User: The target is the glutaredoxin-like protein YDR286C homolog from Dictyostelia.

Target sequence: MLTKILNNFKSINIRFFTRPGCSLCQSAKEIIYPAVEEDFPTNRFTIEEIDIDKENNKQYFDKFKNDVPVGMIDQKIIFKHRIDEDKLYYDLETILRQQIKKEKEEKE

Starting binder: DEEVRERFFDVMERYLEKNGLDELYEYLKKNRSPSLPFMRLIAKETKKAKNPRVREYLRKFMDGLYDEEDEGMEEFIKELEKDQ

This is the structural model for those sequences.
């Protein structure tokens, strides 16, 4: 599992903002996890779930309480509420190709 | 390397035809430039494949298309040619 990390690439982290009891959040999980795990090369994406109802996440609660589920890469929101699977795939694919291009430039 | 890339596509094309993956085969025959619809079709067929060997090669094909590294493509070529 970890031996593929030696392929000299950095995983792209998706922050997934959720709250307990959110049915839309559960539906989004059923889309985002298979997409990341099966539709792209192994270990290119990671998912970091953030429970906005936790005390130490107040800033995210204030920002996203009416918008969950929210997916974000760096500072860019890639989905809110419901996932458009076609748009998700397009956005992730674009981000991945840009990352791979950067990796090749750094090896030079 | 253009030669390595063409061989990479050649061995996969034969594998797709041999294993009845006709939709992928027809896409590859028309366009050896990986397009968004083609990449999505590979992912879809990988999920559908019940034969773990087919899933393995489709995933490695997808990996090769994203990485485009000569060494990875050469390894894929050797593996597929050995498994004929």
């Amino acid at each position: 599992m970890l031996t593929k990390i030696l392929n000299n690439f950095k995983s792209i982290n998706i922050r997934f903002f959720t709250r307990p009891g959110c049915s839309l959040c559960q539906s989004a999980k059923e889309i985002i996890y298979p997409a990341v795990e099966e539709d792209f090369p192994t270990n290119r994406f990671t998912i970091e779930e953030i429970d906005i109802d936790k005390e130490n996440n107040k800033q995210y609660f204030d920002k996203f309480k009416n918008d969950v589920p929210v997916g974000m890469i760096d500072q860019k929101i890639i989905f809110k509420h419901r996932i458009d699977e076609d748009k998700l795939y397009y956005d992730l694919e674009t981000i991945l190709r840009q990352q791979i291009k950067k990796e090749k430039e750094e090896k030079e | 390397d253009e030669e390595v890339r063409e061989r990479f596509f050649d061995v996969m094309e034969r594998y797709l035809e041999k294993n009845g993956l006709d939709e992928l085969y027809e896409y590859l025959k028309k366009n050896r430039s990986p397009s968004l619809p083609f990449m999505r079709l590979i992912a879809k067929e990988t999920k559908k494949a019940k034969n773990p060997r087919v899933r393995e090669y489709l995933r490695k094909f997808m990996d090769g298309l994203y990485d485009e590294e000569d060494e990875g493509m050469e390894e894929f070529i050797k593996e597929l040619e050995k498994d004929q």

Advisor: All structures and outcomes discussed here are computed predictions, and none has been checked by experiment.

User: What do R59->Y and D63->I do to the starting binder?

Advisor: The modelled interface deteriorates. These substitutions replace two charged side chains on binder helix 4 with an aromatic and an aliphatic one. Neither the starting binder nor the mutant can be placed reliably on the target, so contacts cannot explain the loss. The starting binder remains the template, the design on which the next mutant is built.

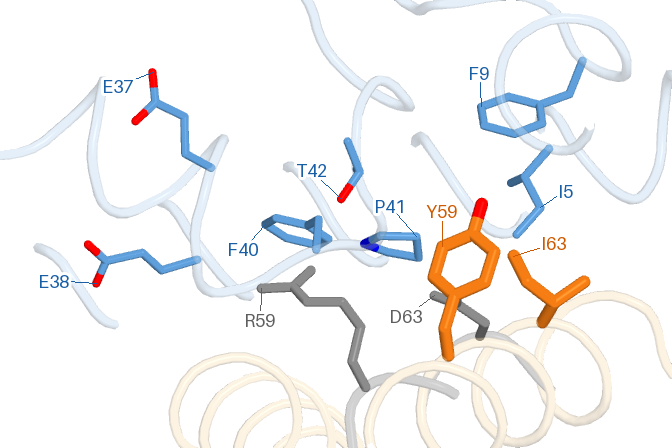
R59->Y and D63->I near target I5, F9 and P41, with old side chains in gray, new ones in orange and target residues in blue. The close-ups each come from a single predicted structure, whose polar contacts are dashed; a bond that most other predictions lack is treated as absent in the text.

User: How about A43->S, M62->Q and D63->I?

Advisor: That combination is expected to reduce affinity. It adds a hydroxyl to binder helix 3, while helix 4 exchanges methionine for an amide and an acid for a hydrophobic side chain. There is still no dependable binding mode, and the template stays.

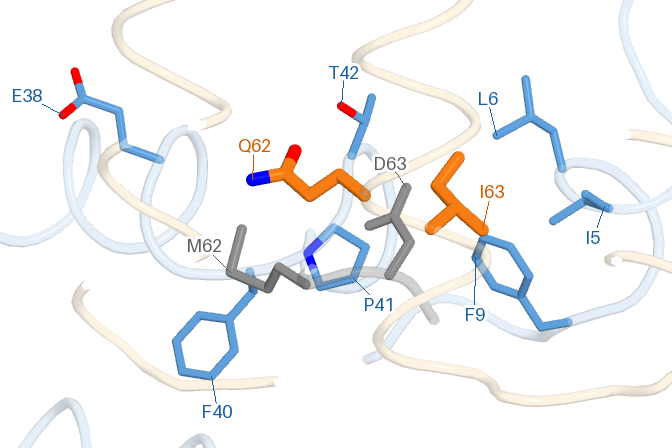
D63->I and M62->Q near target I5, L6, E38 and P41.

User: And R40->K, L65->I and E68->A?

Advisor: This is a predicted loss too. Conservative swaps on binder helices 3 and 4, together with the removal of a loop charge, leave the binder's position unresolved. None is kept.

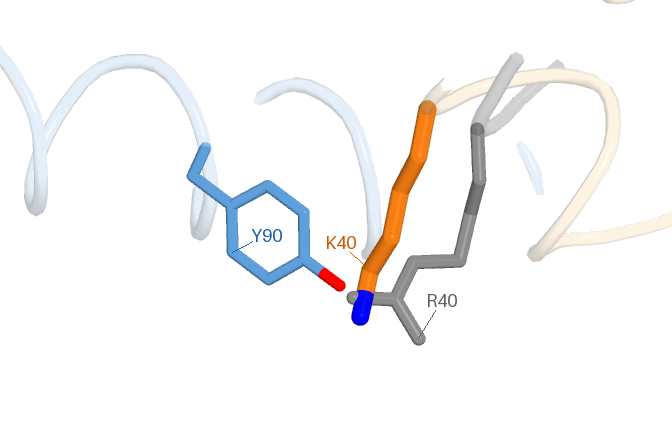
R40->K beside target Y90, with the old binder overlaid on the new pose.

User: What happens with P34->W, R59->Y and Y66->W?

Advisor: Again the modelled interface deteriorates. Large rings can bury plenty of surface, but these, one in a binder loop and two on helix 4, produce no well-defined complex. The template is unchanged.

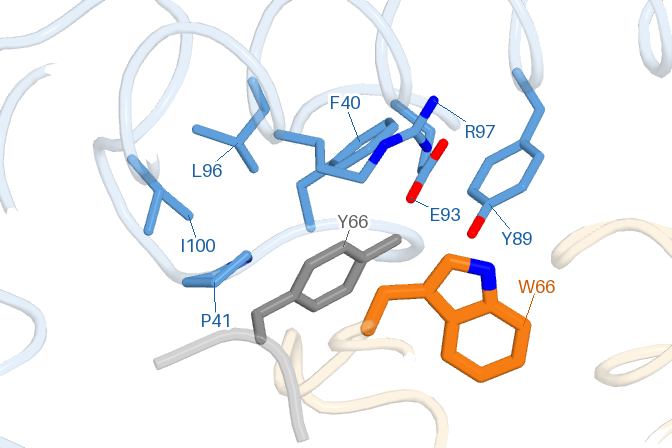
Y66->W among target P41, Y89, E93, L96 and R97.

User: What about M62->Q alone?

Advisor: The modelled interface improves. The binder now takes up a credible position, with Q62 on helix 4 hydrogen bonding to the backbone of target E38. Glutamine is about as long as methionine but has an amide that can donate a hydrogen bond, which may help locate the binder. The earlier loss with Q62 present therefore seems to come from the accompanying substitutions. This mutant becomes the template.

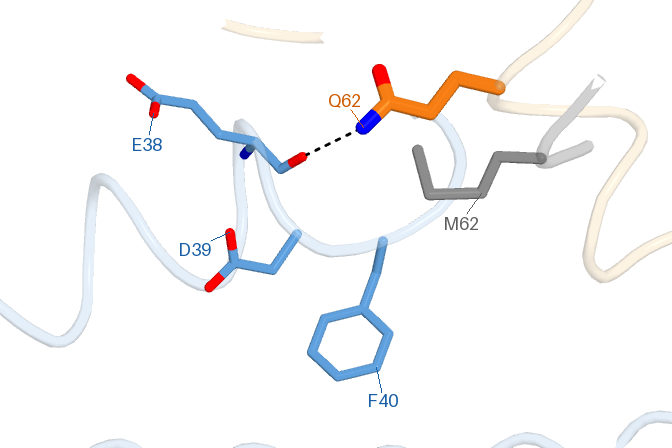
M62->Q beside target E38, D39 and F40.

User: What does A43->S do on that template?

Advisor: Predicted affinity is essentially unchanged. A43 on binder helix 3 rests against target E38, whereas serine hydrogen bonds to that residue's backbone and to target D39. Elsewhere, binder P34, L36 and M39 gain contacts with target R97, F40 and P41 respectively, while binder Y66 loses its contact with target P41. These changes may offset one another, and new hydrogen bonds must also repay the cost of displacing water. The template keeps alanine.

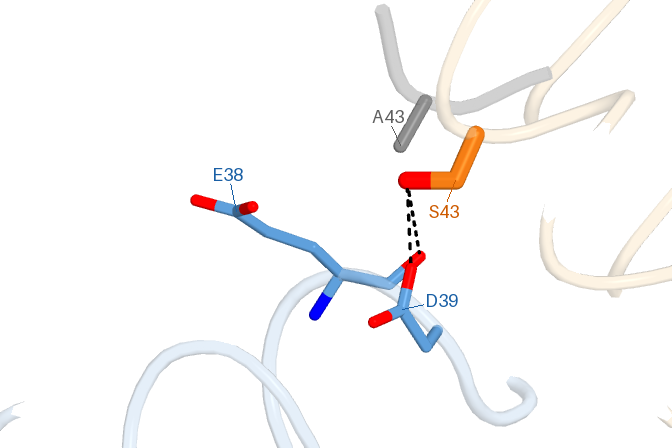
A43->S beside target E38 and D39.

User: Suppose A43->S comes with R59->Y and D83->F?

Advisor: A large predicted loss follows, and the binder's placement becomes uncertain. In the template, binder R59 only grazes target E37, E38 and T42, and D83 on binder helix 5 makes no lasting contact. Since serine alone is neutral, the added pair is implicated, but those sparse contacts do not show why. The mutant is dropped.

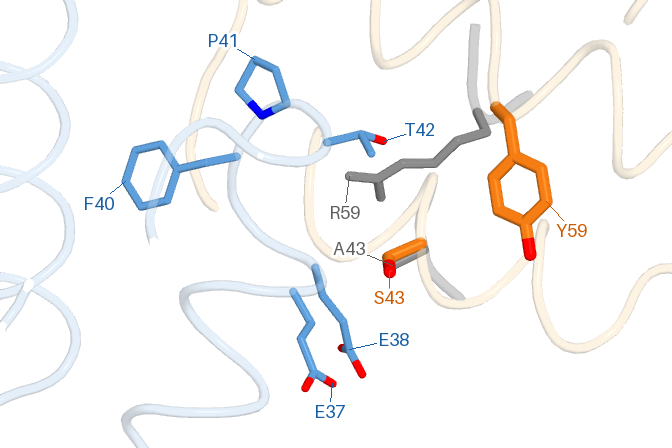
R59->Y and A43->S overlaid on the template's pose, near target E37, E38, P41 and T42.

User: What about M39->R, Y66->H and E69->H?

Advisor: They are expected to reduce affinity sharply. In the template, binder M39 lies against target D39, and binder loop residue E69 forms a salt bridge with target K107. Binder Y66 nestles among target P41, E93, L96 and R97, hydrogen bonding to target Y89 and E93. Histidine has neither tyrosine's reach nor glutamate's negative charge, which could explain why the mutant has no settled position, though the three effects cannot be separated. The template stands.

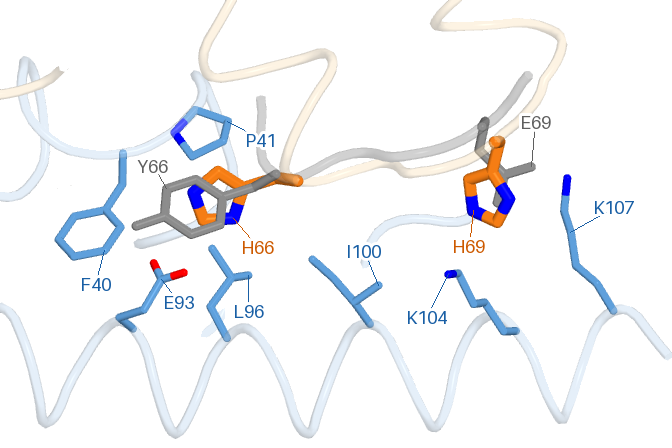
Y66->H and E69->H near target P41, E93, L96 and K107.

User: And L36->S with T46->E?

Advisor: The modelled interface deteriorates badly, leaving no reliable binding mode. Both positions are on binder helix 3, where L36 touches target D39 and Y89 and T46 has no steady partner. Serine removes nonpolar surface and glutamate adds a charge, and either could be responsible. The pair is set aside.

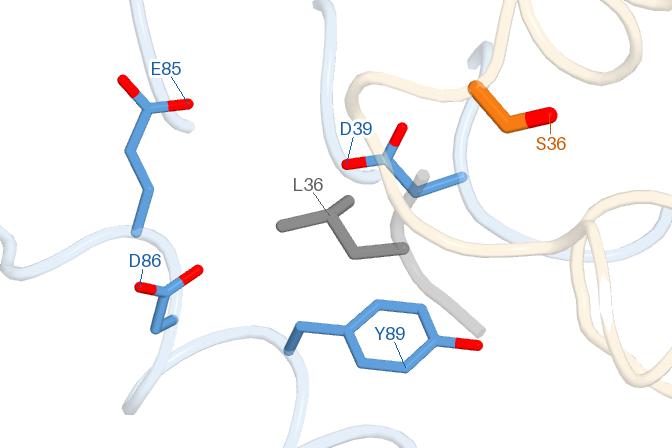
L36->S overlaid on the template's pose, near target D39, E85, D86 and Y89.

User: How do S35->L and R40->Y fare?

Advisor: They bring a large predicted loss and are not kept. Binder loop residue S35 only brushes target Y89, but R40 on binder helix 3 forms salt bridges with target D39 and E85. Tyrosine cannot replace that positive charge, a plausible reason for the binder losing its defined position, although leucine may contribute.

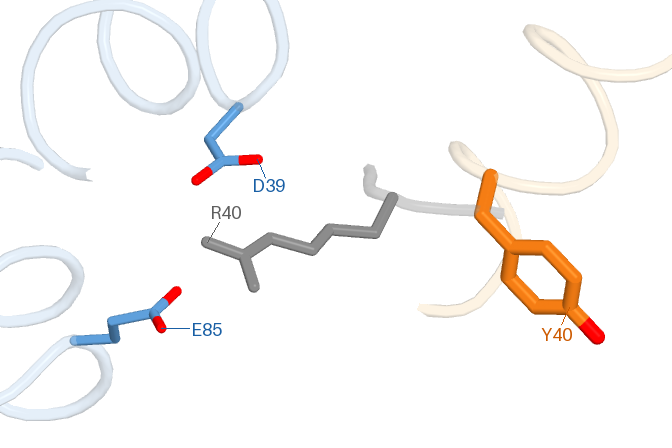
R40->Y overlaid on the template's pose, beside target D39 and E85.

User: What does L36->Y do by itself?

Advisor: It is expected to reduce affinity. The binder's leucine fits against target D39 and Y89, whereas tyrosine yields no trustworthy pose. A larger, rigid ring may fit that space poorly. The template keeps leucine.

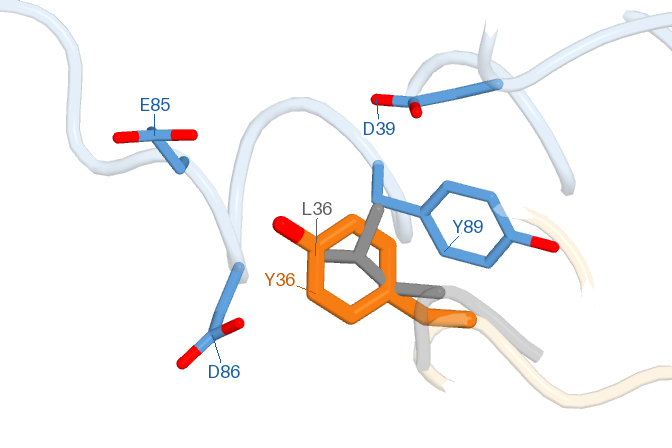
L36->Y overlaid on the template's pose, near target D39 and Y89.

User: And T46->E by itself?

Advisor: The predicted loss is large, and the binder can no longer be placed with confidence. Binder T46 has no persistent target contact to lose, so the contacts do not explain this. It does show that glutamate could account for the earlier loss alongside L36->S. The template is unchanged.

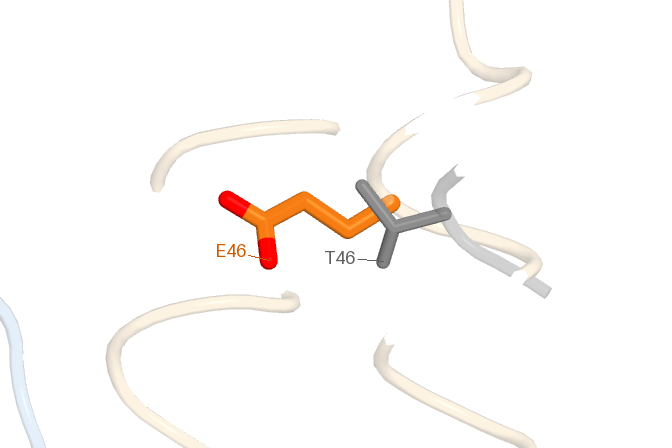
T46->E overlaid on the template's pose, with no target residue close enough to draw.

User: What about L36->F?

Advisor: The modelled interface deteriorates. Leucine's contacts with target D39 and Y89 give way to an uncertain placement, as with tyrosine. Phenylalanine has no hydroxyl, so the ring's size or shape is the likelier problem in both mutants. Leucine stays in the template.

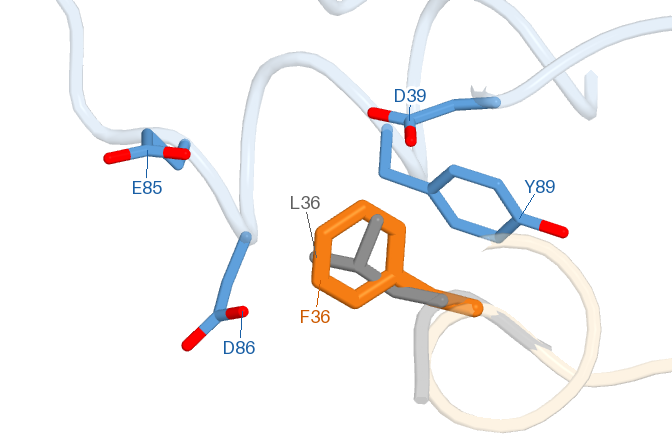
L36->F overlaid on the template's pose, near target D39 and Y89.

User: What comes of L36->I, R40->Q and Y66->W?

Advisor: Together they are expected to reduce affinity greatly. Isoleucine alters the branching beside target Y89, glutamine removes the charge that pairs with target D39 and E85, and tryptophan enlarges a closely surrounded ring while removing its hydroxyl. Any of these might explain the lack of a convincing pose, and none is carried forward.

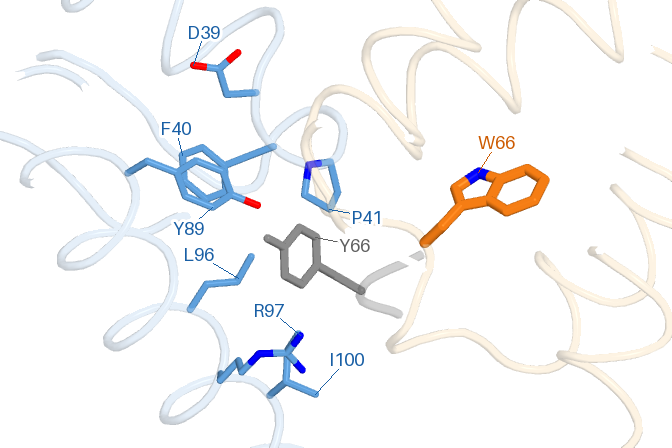
Y66->W overlaid on the template's pose, among target P41, Y89, L96, R97 and I100.

User: And A43->S with K60->L?

Advisor: This gives another large predicted loss, with no clear binding mode. Serine alone is neutral on this template, which points to K60->L, at least in serine's company. K60 on binder helix 4 has no stable target contact, so the cause is not evident. Both are discarded.

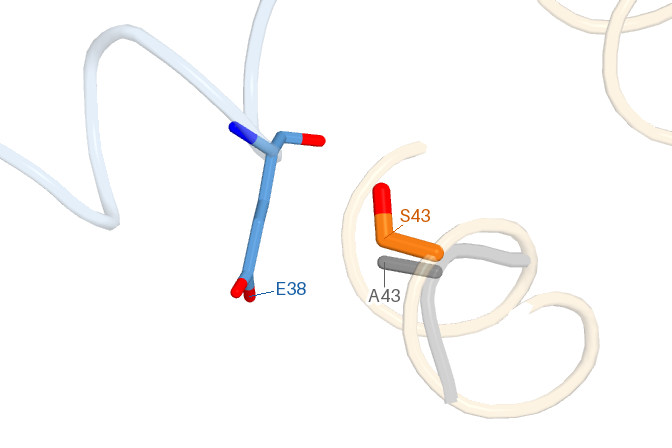
A43->S overlaid on the template's pose, beside target E38.

User: What happens with T46->E and G72->L?

Advisor: The pair is expected to enhance affinity. Neither original residue has a steady target contact, but the binder shifts and both replacements engage. Binder E46 lies against target T42, hydrogen bonding to its side chain and backbone, while L72 on binder helix 5 leans on target K104. Binder K47 gains a hydrogen bond to the backbone of target E37, and binder R59 now meets target P41 and bonds to the backbone of target T42.

Since T46->E alone is a large predicted loss, G72->L makes the difference here. Leucine may favor a position in which the carboxylate finds partners, though its effect without glutamate is unknown. Both join M62->Q in the template.

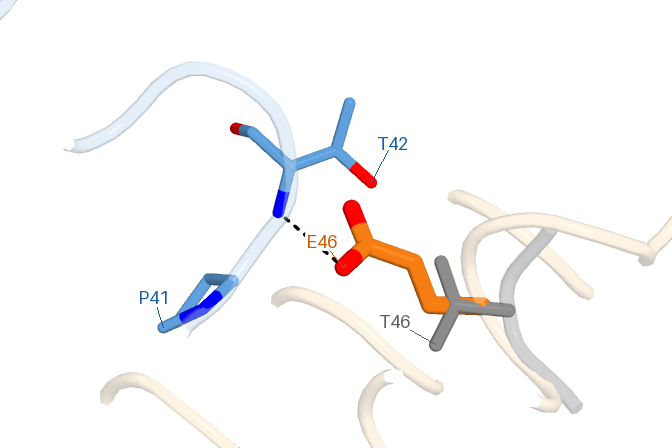
T46->E beside target P41 and T42, with the old binder overlaid on the new pose.

User: What do L36->S, R59->Y and D63->I do from there?

Advisor: The modelled interface improves. Binder R59 touches target F9, P41 and T42, but sits close to the like charge of target R44. Tyrosine instead hydrogen bonds to that arginine and lies against target L6 and P41. Binder I63 gives up aspartate's salt bridge with target R44 for nonpolar contact with target P41 and I100. Binder S36 keeps only a glancing contact with target Y89, which binder R40 now reaches, and binder K47 loses its bond to target E37.

Relieving repulsion and covering nonpolar surface plausibly outweigh the lost contacts, but no single substitution can be credited. R59->Y with D63->I is a predicted loss on the starting binder, so their value seems to depend on the surrounding sequence. All three enter the template.

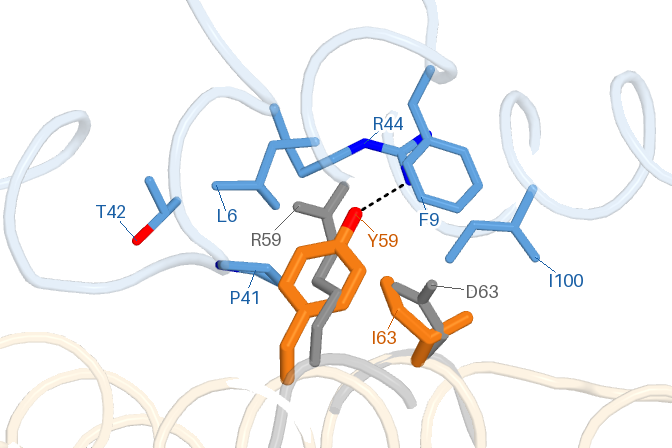
R59->Y and D63->I among target L6, F9, P41, R44 and I100.

User: How about K18->R, K44->R and E71->D?

Advisor: The predicted loss is large, although every charge is preserved. Position 18 on binder helix 1 makes no steady contact either way. On binder helix 3, R44 trades lysine's faint contact with target E38 for a salt bridge with target D39, while the shorter D71 on helix 5 no longer brushes target K104. The binder shifts and gains some contacts, but its Y59 loses the bond to target R44, and its Y66 no longer rests on target P41 and E93. Those losses may outweigh the new salt bridge. The template stays.

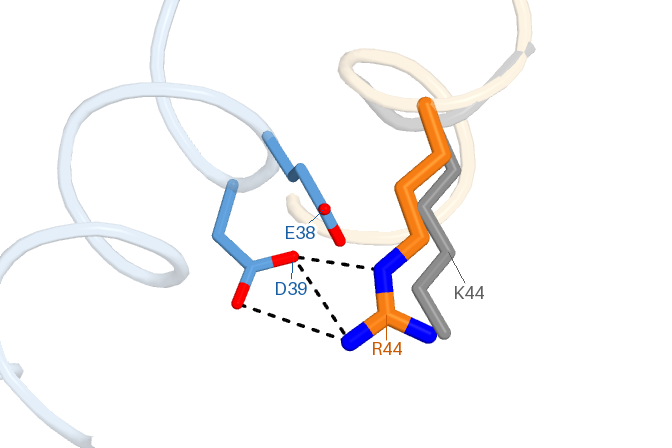
K44->R beside target E38 and D39.

User: And A43->S with L65->G?

Advisor: The modelled interface deteriorates markedly. Binder A43 touches target D39 and F40, and serine keeps only the first. On binder helix 4, the backbone hydrogen bond from L65 to target R97 disappears with glycine, whose flexibility may loosen the helix beside binder Y66. Closer contact between binder S36 and target Y89 does not compensate. Serine is neutral only on an earlier template, so glycine cannot take all the blame. Neither is kept.

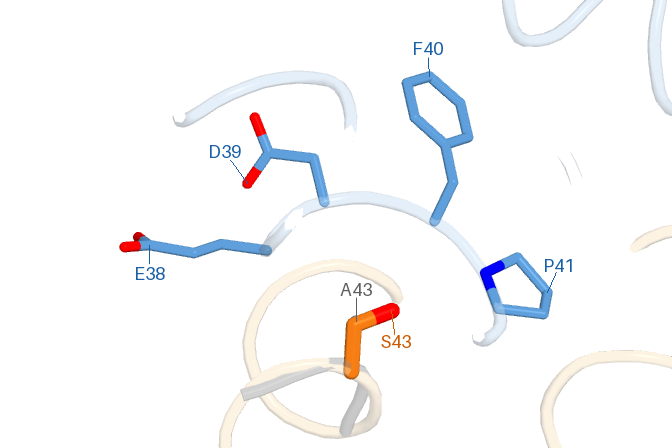
A43->S near target E38, D39, F40 and P41.

User: Which design is best overall, and what does this target want from a binder?

Advisor: The best is the current template, carrying L36->S, T46->E, R59->Y, M62->Q, D63->I and G72->L. It shows a large predicted gain over the start and has a confidently modelled interface.

Final binder: DEEVRERFFDVMERYLEKNGLDELYEYLKKNRSPSSPFMRLIAKEEKKAKNPRVREYLYKFQIGLYDEEDELMEEFIKELEKDQ

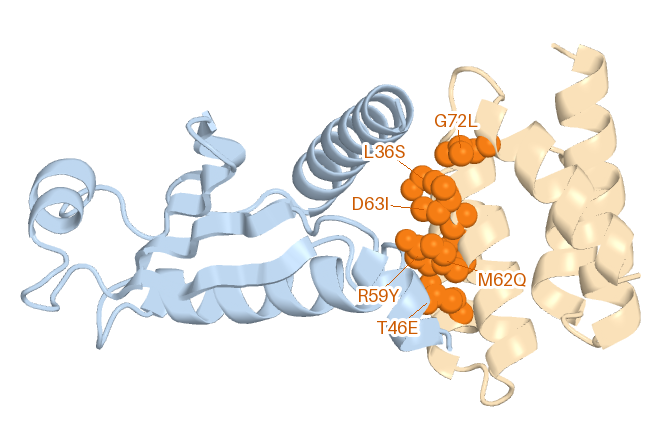
The whole final complex, with the target in pale blue, the binder in pale orange and side chains that differ from the start as orange spheres.

The predictions favor a binder that surrounds the target loop from D39 to R44 and reaches the neighboring helices. On binder helix 4, uncharged Y59, Q62, I63 and Y66 gather around target P41. Tyrosine at 59 also hydrogen bonds to target R44, while tyrosine at 66 spans target E93, L96, R97 and I100, beside the backbone bond from binder L65 to target R97.

On binder helix 3, they favor a positive R40 for target D39, a small A43 against target D39 and F40, and hydrogen bonds from E46 to target T42 and from K47 to the backbone of target F40. Binder E46 is favored only alongside nonpolar L72, which lies against target K104. Nearby, the binder's acidic D67, E69 and E75 pair with target K104 or K107.

The predictions disfavor aromatic rings at binder position 36 and combinations that replace binder R40, L65 or Y66. They also caution against assuming that a conservative swap is harmless or that an extra polar contact helps, because the same substitution can fare differently in different company.